# Replacements in an antibody Fv against a putative pre-16S rRNA nuclease

How does an antibody hold a surface where hydrophobic side chains lie among charges, hydroxyls and exposed backbone? Covering the nonpolar groups is favorable, but each polar group stripped of water needs a new partner. That is the problem at this site on a putative pre-16S rRNA nuclease from Gammaproteobacteria, where a helix runs through a short loop into a strand. The structures here are computed rather than measured, so read every effect on binding as a prediction.

Target sequence: MSQTVLGFDFGTRRIGVAVGQTQTATAQGIATLRYNQCKIPWEQIDELIQTWQPDMLVVGIAEPADGKETDFLKKTLAFSHQLTTRYGLPIRTVDERLTTQQADALIQDNTPAGKSITPRRKSLRDQLAAELILKTYLNDFRSN

Starting antibody Fv: VH: QITLKESGPTLVKPTQTLTLTCTFSGFSPTIVVLSDSWIRQPPGKALEWLASIYRLGRKRYNPSLKSRLTVTKDTSKNQVVLTMTNMDPVDTATYYCARTDIDGDEYWGQGTLVTVSS VL: DIQMTQSPSSLSTSVGDRVTITCRASQDVDHLLAWYQQKPGKAPKLLIYDYFLFQSGVASRFSGSGSGTDFTFTISSLQPEDVATYFCQQYDGKSETFGQGTKLEIK

Binder residues are labeled heavy or light and numbered sequentially along each chain, not by an antibody scheme. Each step modifies the current lead, the best design so far, and is compared with it.

## Step 1: heavy Y54->R, heavy R55->H and light D92->E

Predicted affinity after heavy Y54->R, heavy R55->H and light D92->E stands far below that of the starting design, which remains the current lead.

In CDR-H2, heavy Y54 lies against target T85 through G88, where the helix ends, and heavy R55 makes a backbone hydrogen bond with target R86 despite their like charges. Light D92 only grazes the target. The variant has no reliable modeled placement, so its contacts are unknown. Trading a broad ring for another positive charge near target R86 is a plausible cause, but the three replacements cannot be separated.

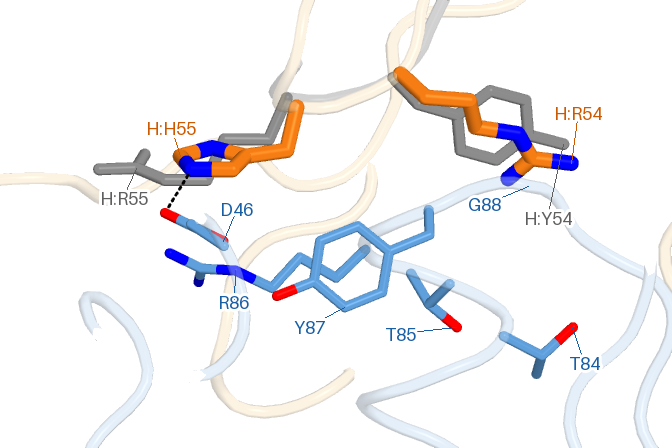
Heavy Y54->R and R55->H near target T85 through G88, with old side chains gray, new ones orange and target residues blue. Here and below, any dashes link polar atoms that lie close in one sampled model; the text counts only contacts that most of the models share.

## Step 2: light Y49->S, D50->Y and K94->F

If the binder takes on light Y49->S, D50->Y and K94->F, its engagement with the target will likely be preserved.

Light Y49 and D50 both rest on target H81, and the aspartate hydrogen-bonds to it. Serine gives up its contact, while the new tyrosine covers target L77 and H81 without the bond. Light F94 meets target P90 as the lysine does, and heavy I102 loses its backbone bond to target Q82. One ring may be compensating for the loss of another. None of these replacements is kept.

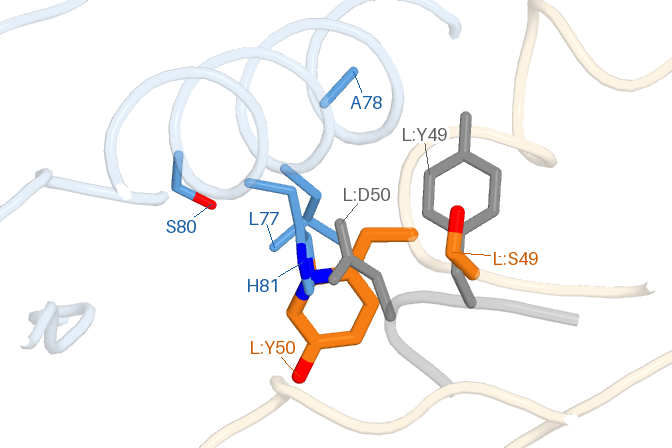
Light D50->Y and Y49->S beside target L77, A78, S80 and H81.

## Step 3: heavy L56->M

Upon heavy L56->M, the complex is predicted to form less readily, so leucine stays.

Either side chain at this CDR-H2 position sits against target D46 and Y87, although with methionine, heavy Y54 loses contact with target R86. The more flexible methionine may cost more to immobilize while adding no contact in return here.

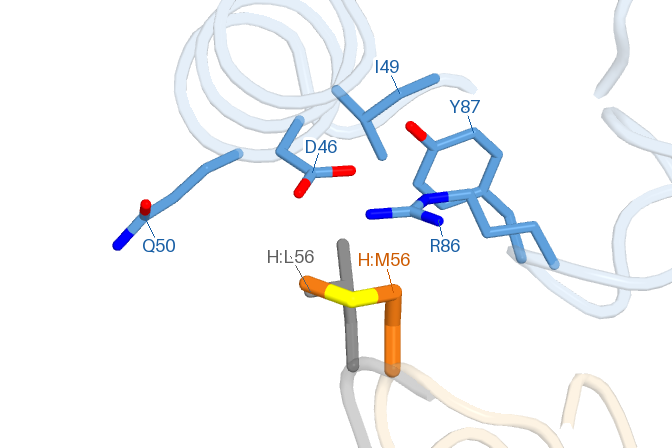
Heavy L56->M among target D46, I49, Q50, R86 and Y87.

## Step 4: light L32->Q

Here's what light L32->Q does to this binder: it raises predicted affinity.

In CDR-L1, leucine touches target I91 on the strand. Glutamine instead hydrogen-bonds to target T84 on the helix, while light D50 loses its bond to target H81. Giving the threonine a polar partner seems to be worth more than the contacts surrendered. This variant becomes the current lead.

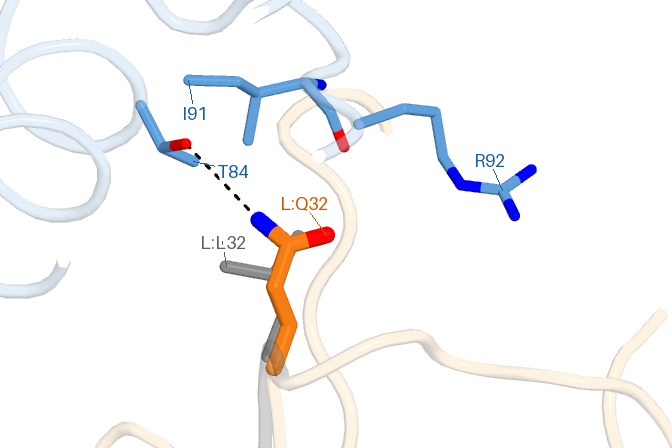
Light L32->Q with target T84, I91 and R92.

## Step 5: heavy R58->Y, light D50->L and light G93->L

Carrying heavy R58->Y, light D50->L and light G93->L, the design is expected to be a far weaker binder than the current lead, and it is set aside.

Two of the original residues hold the target's backbone: heavy R58 bonds to target Y87, and light G93 pairs through its own backbone with target L89. Light D50 rests on target H81. No trustworthy arrangement emerges for the variant. Tyrosine may fail to replace arginine as a hydrogen-bond donor, or leucine may crowd the close approach that glycine allows.

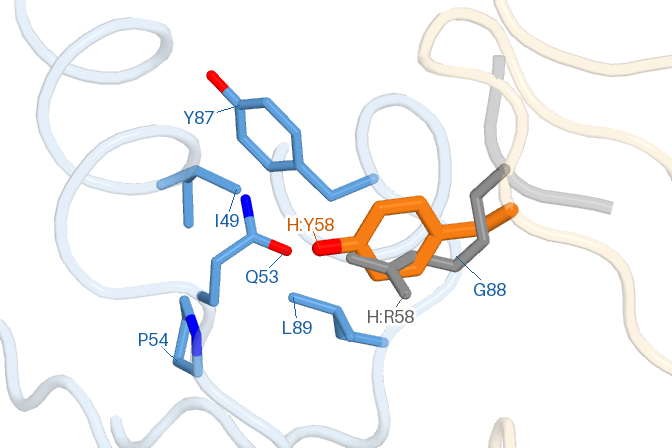
Heavy R58->Y near target Y87, G88 and L89.

## Step 6: light Q32->F

In silico, the light Q32->F variant's affinity improves over the current lead, and phenylalanine is carried forward.

The bond to target T84 gives way to a ring lying across target S80, I91 and T93. Light D50 also gains contact with target L77, and light D92 gains a backbone bond with target I91. Glutamine and phenylalanine both reach the helix, whereas leucine contacts only the strand, so reach may matter more here than polarity.

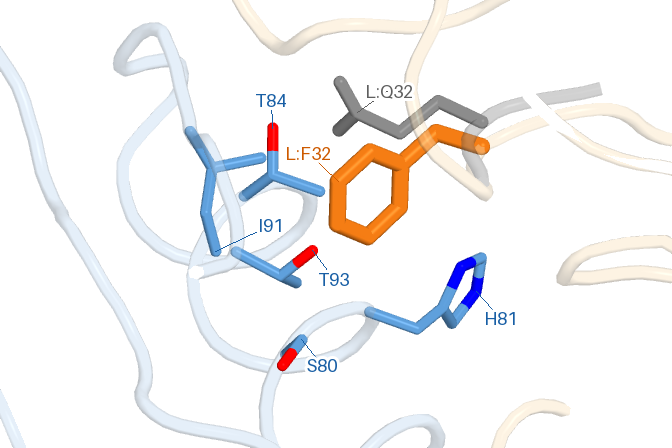
Light Q32->F with target S80, T84, I91 and T93.

## Step 7: light Y49->F

Computed affinity after light Y49->F stands about level with that of the current lead.

Both rings at this framework position lean on target H81, suggesting that the hydroxyl contributes little. Tyrosine is retained.

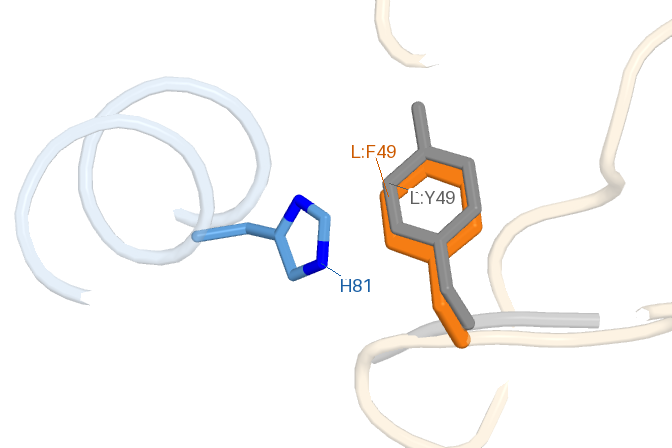
Light Y49->F beside target H81.

## Step 8: heavy L56->S, heavy I102->T and light G93->M

If the binder takes on heavy L56->S, heavy I102->T and light G93->M, its engagement is predicted to be severely impaired.

The binder shifts on the target. Heavy S56 bonds to the backbone of target T85, abandoning leucine's contacts with target D46, I49 and Y87. Heavy T102 lacks the backbone bond to target Q82. Light M93 touches target T84 and G88 but forfeits glycine's bonds to target T84 and L89. Heavy Y54 also leaves target R86 and Y87. Lost bulk in one loop and added bulk in another may together unseat the binder. The current lead is unchanged.

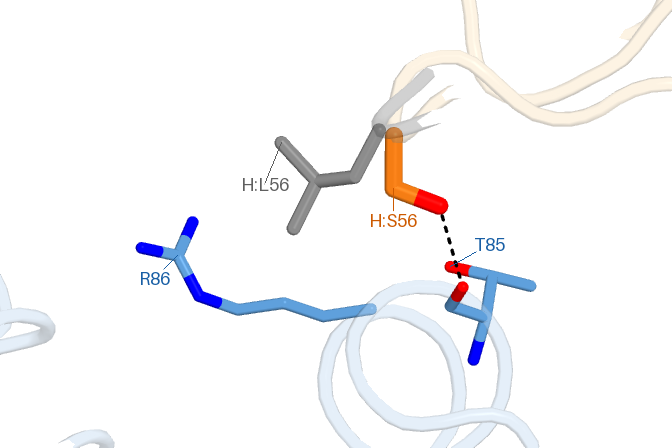
Heavy L56->S near target T85 and R86, with the old binder superimposed on the new pose.

## Step 9: light V29->D

Upon light V29->D, the modeled complex forms much less readily, so valine stays.

Neither residue makes lasting contact with the target, but the neighbors in CDR-L1 change. Light D30 stops packing against target T93, and light H31 loses target E63 and L77. New contacts from light F32 to target H81 and T84, and a restored bond from light D50 to target H81, do not compensate. Valine probably supports the loop from within, where a charge would be costly to bury.

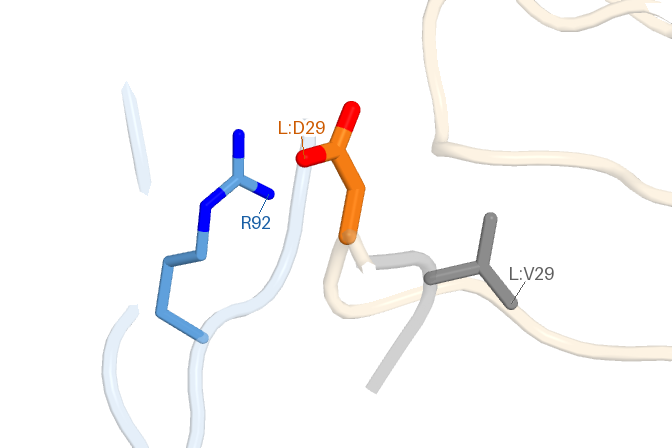
Light V29->D with target R92.

## Step 10: heavy I102->E, light F32->Q and light F52->I

Here's what heavy I102->E, light F32->Q and light F52->I do together: they raise predicted affinity, and all three enter the current lead.

In CDR-L2, light F52 touches target E69 and K74, whereas isoleucine meets target K74 and L77. Light Y51 takes over the target L77 contact from light D50, which now bonds to target H81. Light Q32 again bonds to target T84. Against these gains, heavy E102 only brushes target Q82, losing the backbone bond, while heavy T100 leaves target T85 and light D92 loses its bond to target I91.

A better fit of CDR-L2 along the helix could explain the result, though no replacement can be credited alone. In the direct comparison of step 6, glutamine ranks below phenylalanine.

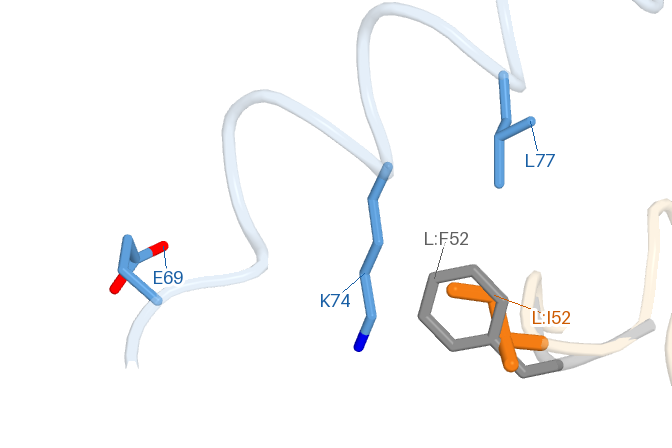
Light F52->I with target E69, K74 and L77.

## Step 11: light D92->L

Carrying light D92->L, the design is expected to bind about as well as the current lead.

This CDR-L3 aspartate skims target L89 through I91, while leucine settles against target R92. Other contacts reshuffle: light Q32 switches its bond from target T84 to the backbone of target I91, heavy T100 regains target T85, heavy R60 trades its bond to target G88 for packing, and light K94 leaves target P90. Gains and losses appear to cancel, and aspartate is kept.

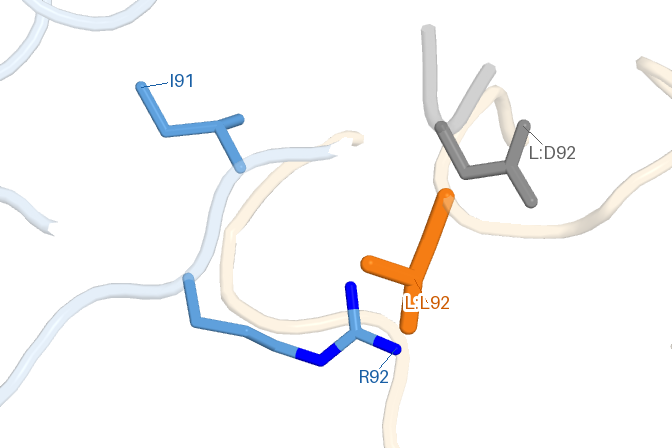
Light D92->L beside target I91 and R92.

## Step 12: light Y91->Q

In silico, the light Y91->Q variant's affinity is on par with the current lead.

The CDR-L3 tyrosine presses on target H81, while glutamine makes only glancing contact with target H81, T84 and T85. The contacts do not explain why the loss is tolerated. Tyrosine remains.

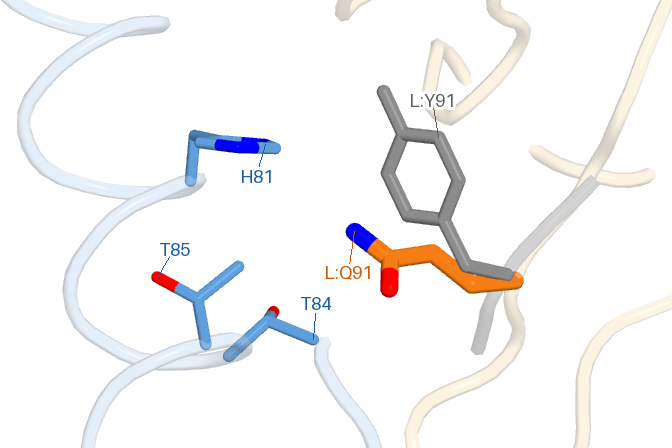
Light Y91->Q near target H81, T84 and T85.

## Step 13: heavy Y54->R, heavy L56->F and light D30->I

Predicted affinity after heavy Y54->R, heavy L56->F and light D30->I stands far below that of the current lead, and none is adopted.

Heavy Y54 covers the helix end, heavy L56 nestles among target D46, I49, Q50 and Y87, and light D30 bonds to both the side chain and backbone of target T93. The variant cannot be placed with confidence. Isoleucine has no polar side chain to offer, and phenylalanine may be too bulky. Heavy Y54->R also appears in step 1, which makes it suspect, but it is never tested alone.

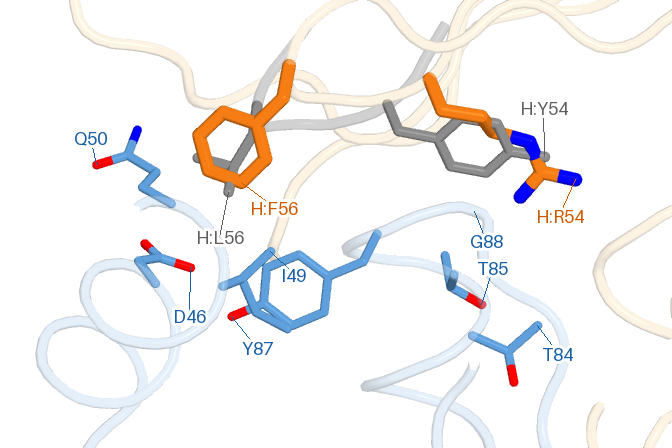
Heavy L56->F and Y54->R with target D46, I49, Q50, T85 and Y87.

## Step 14: heavy L56->M

If the current lead takes on heavy L56->M, its predicted engagement is essentially preserved.

Methionine keeps target D46 and Y87, loses target I49 and Q50, and adds a backbone bond with target R86. Heavy Y54 again leaves target R86, and light Q32 loses its bond to target T84. The added bond, absent in step 3, may offset these losses, a reminder that a replacement's effect can depend on its background. Leucine is retained.

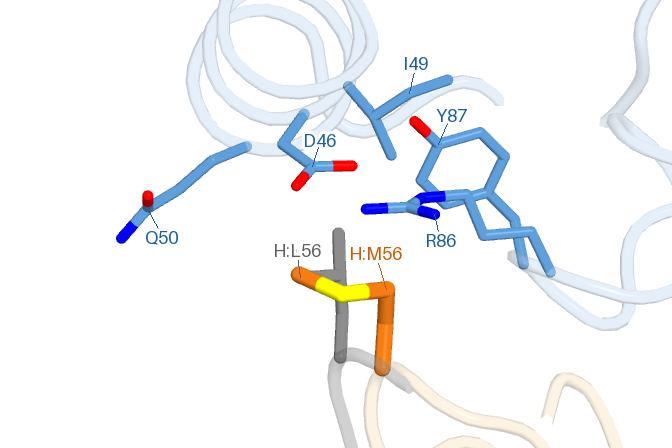
Heavy L56->M beside target D46, I49, Q50, R86 and Y87.

## Step 15: light L53->I

Upon light L53->I, the complex is predicted to form about as readily.

Both isomers in CDR-L2 cover target K74, L77 and A78, although with isoleucine, light Y51 slips off target L77. This patch seems to accept either branching pattern. Leucine stays.

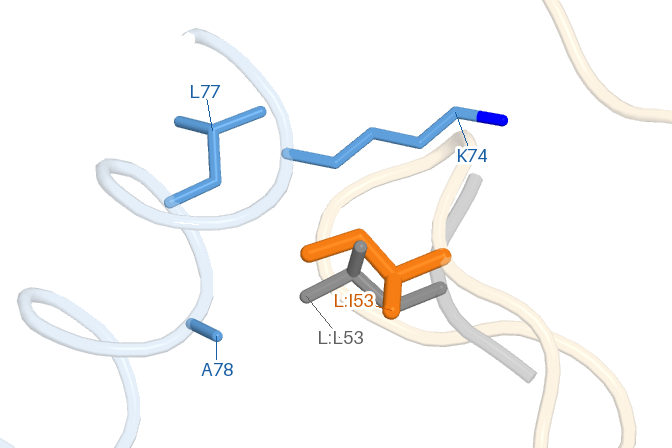
Light L53->I against target K74, L77 and A78.

## The resulting design

The best design overall comes from step 10. It differs from the start by heavy I102->E, light L32->Q and light F52->I, and is predicted to bind far better, with a confidently modeled interface.

Final sequence: VH: QITLKESGPTLVKPTQTLTLTCTFSGFSPTIVVLSDSWIRQPPGKALEWLASIYRLGRKRYNPSLKSRLTVTKDTSKNQVVLTMTNMDPVDTATYYCARTDEDGDEYWGQGTLVTVSS VL: DIQMTQSPSSLSTSVGDRVTITCRASQDVDHQLAWYQQKPGKAPKLLIYDYILFQSGVASRFSGSGSGTDFTFTISSLQPEDVATYFCQQYDGKSETFGQGTKLEIK

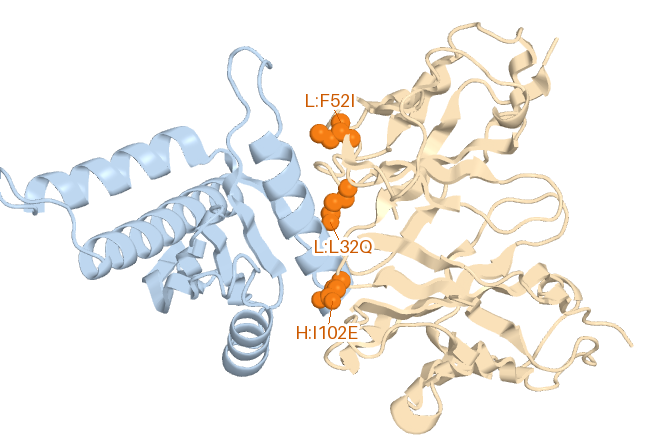
The whole final complex, with the target pale blue, the binder pale orange and side chains that differ from the start as orange spheres.

## What this target wants from a binder

At the helix end and loop, the predictions favor keeping aromatic heavy Y54, aliphatic heavy L56, and heavy R55, R58 and R60 with their bonds to target backbone, alongside the small light G93. Much of that evidence comes from grouped replacements.

Along the helix, they favor aliphatic side chains at light 52 and 53 over target K74 and L77, with a ring beside target H81. Toward the strand, they favor retaining light D30 as a polar partner for target T93. Light 32 does better with glutamine or phenylalanine than with leucine. Light 49, 53, 91 and 92 tolerate the single replacements tried.

The predictions argue against aspartate at light 29, even though that position makes no lasting target contact. They also disfavor combinations that put arginine at heavy 54 or a bulky side chain at light 93.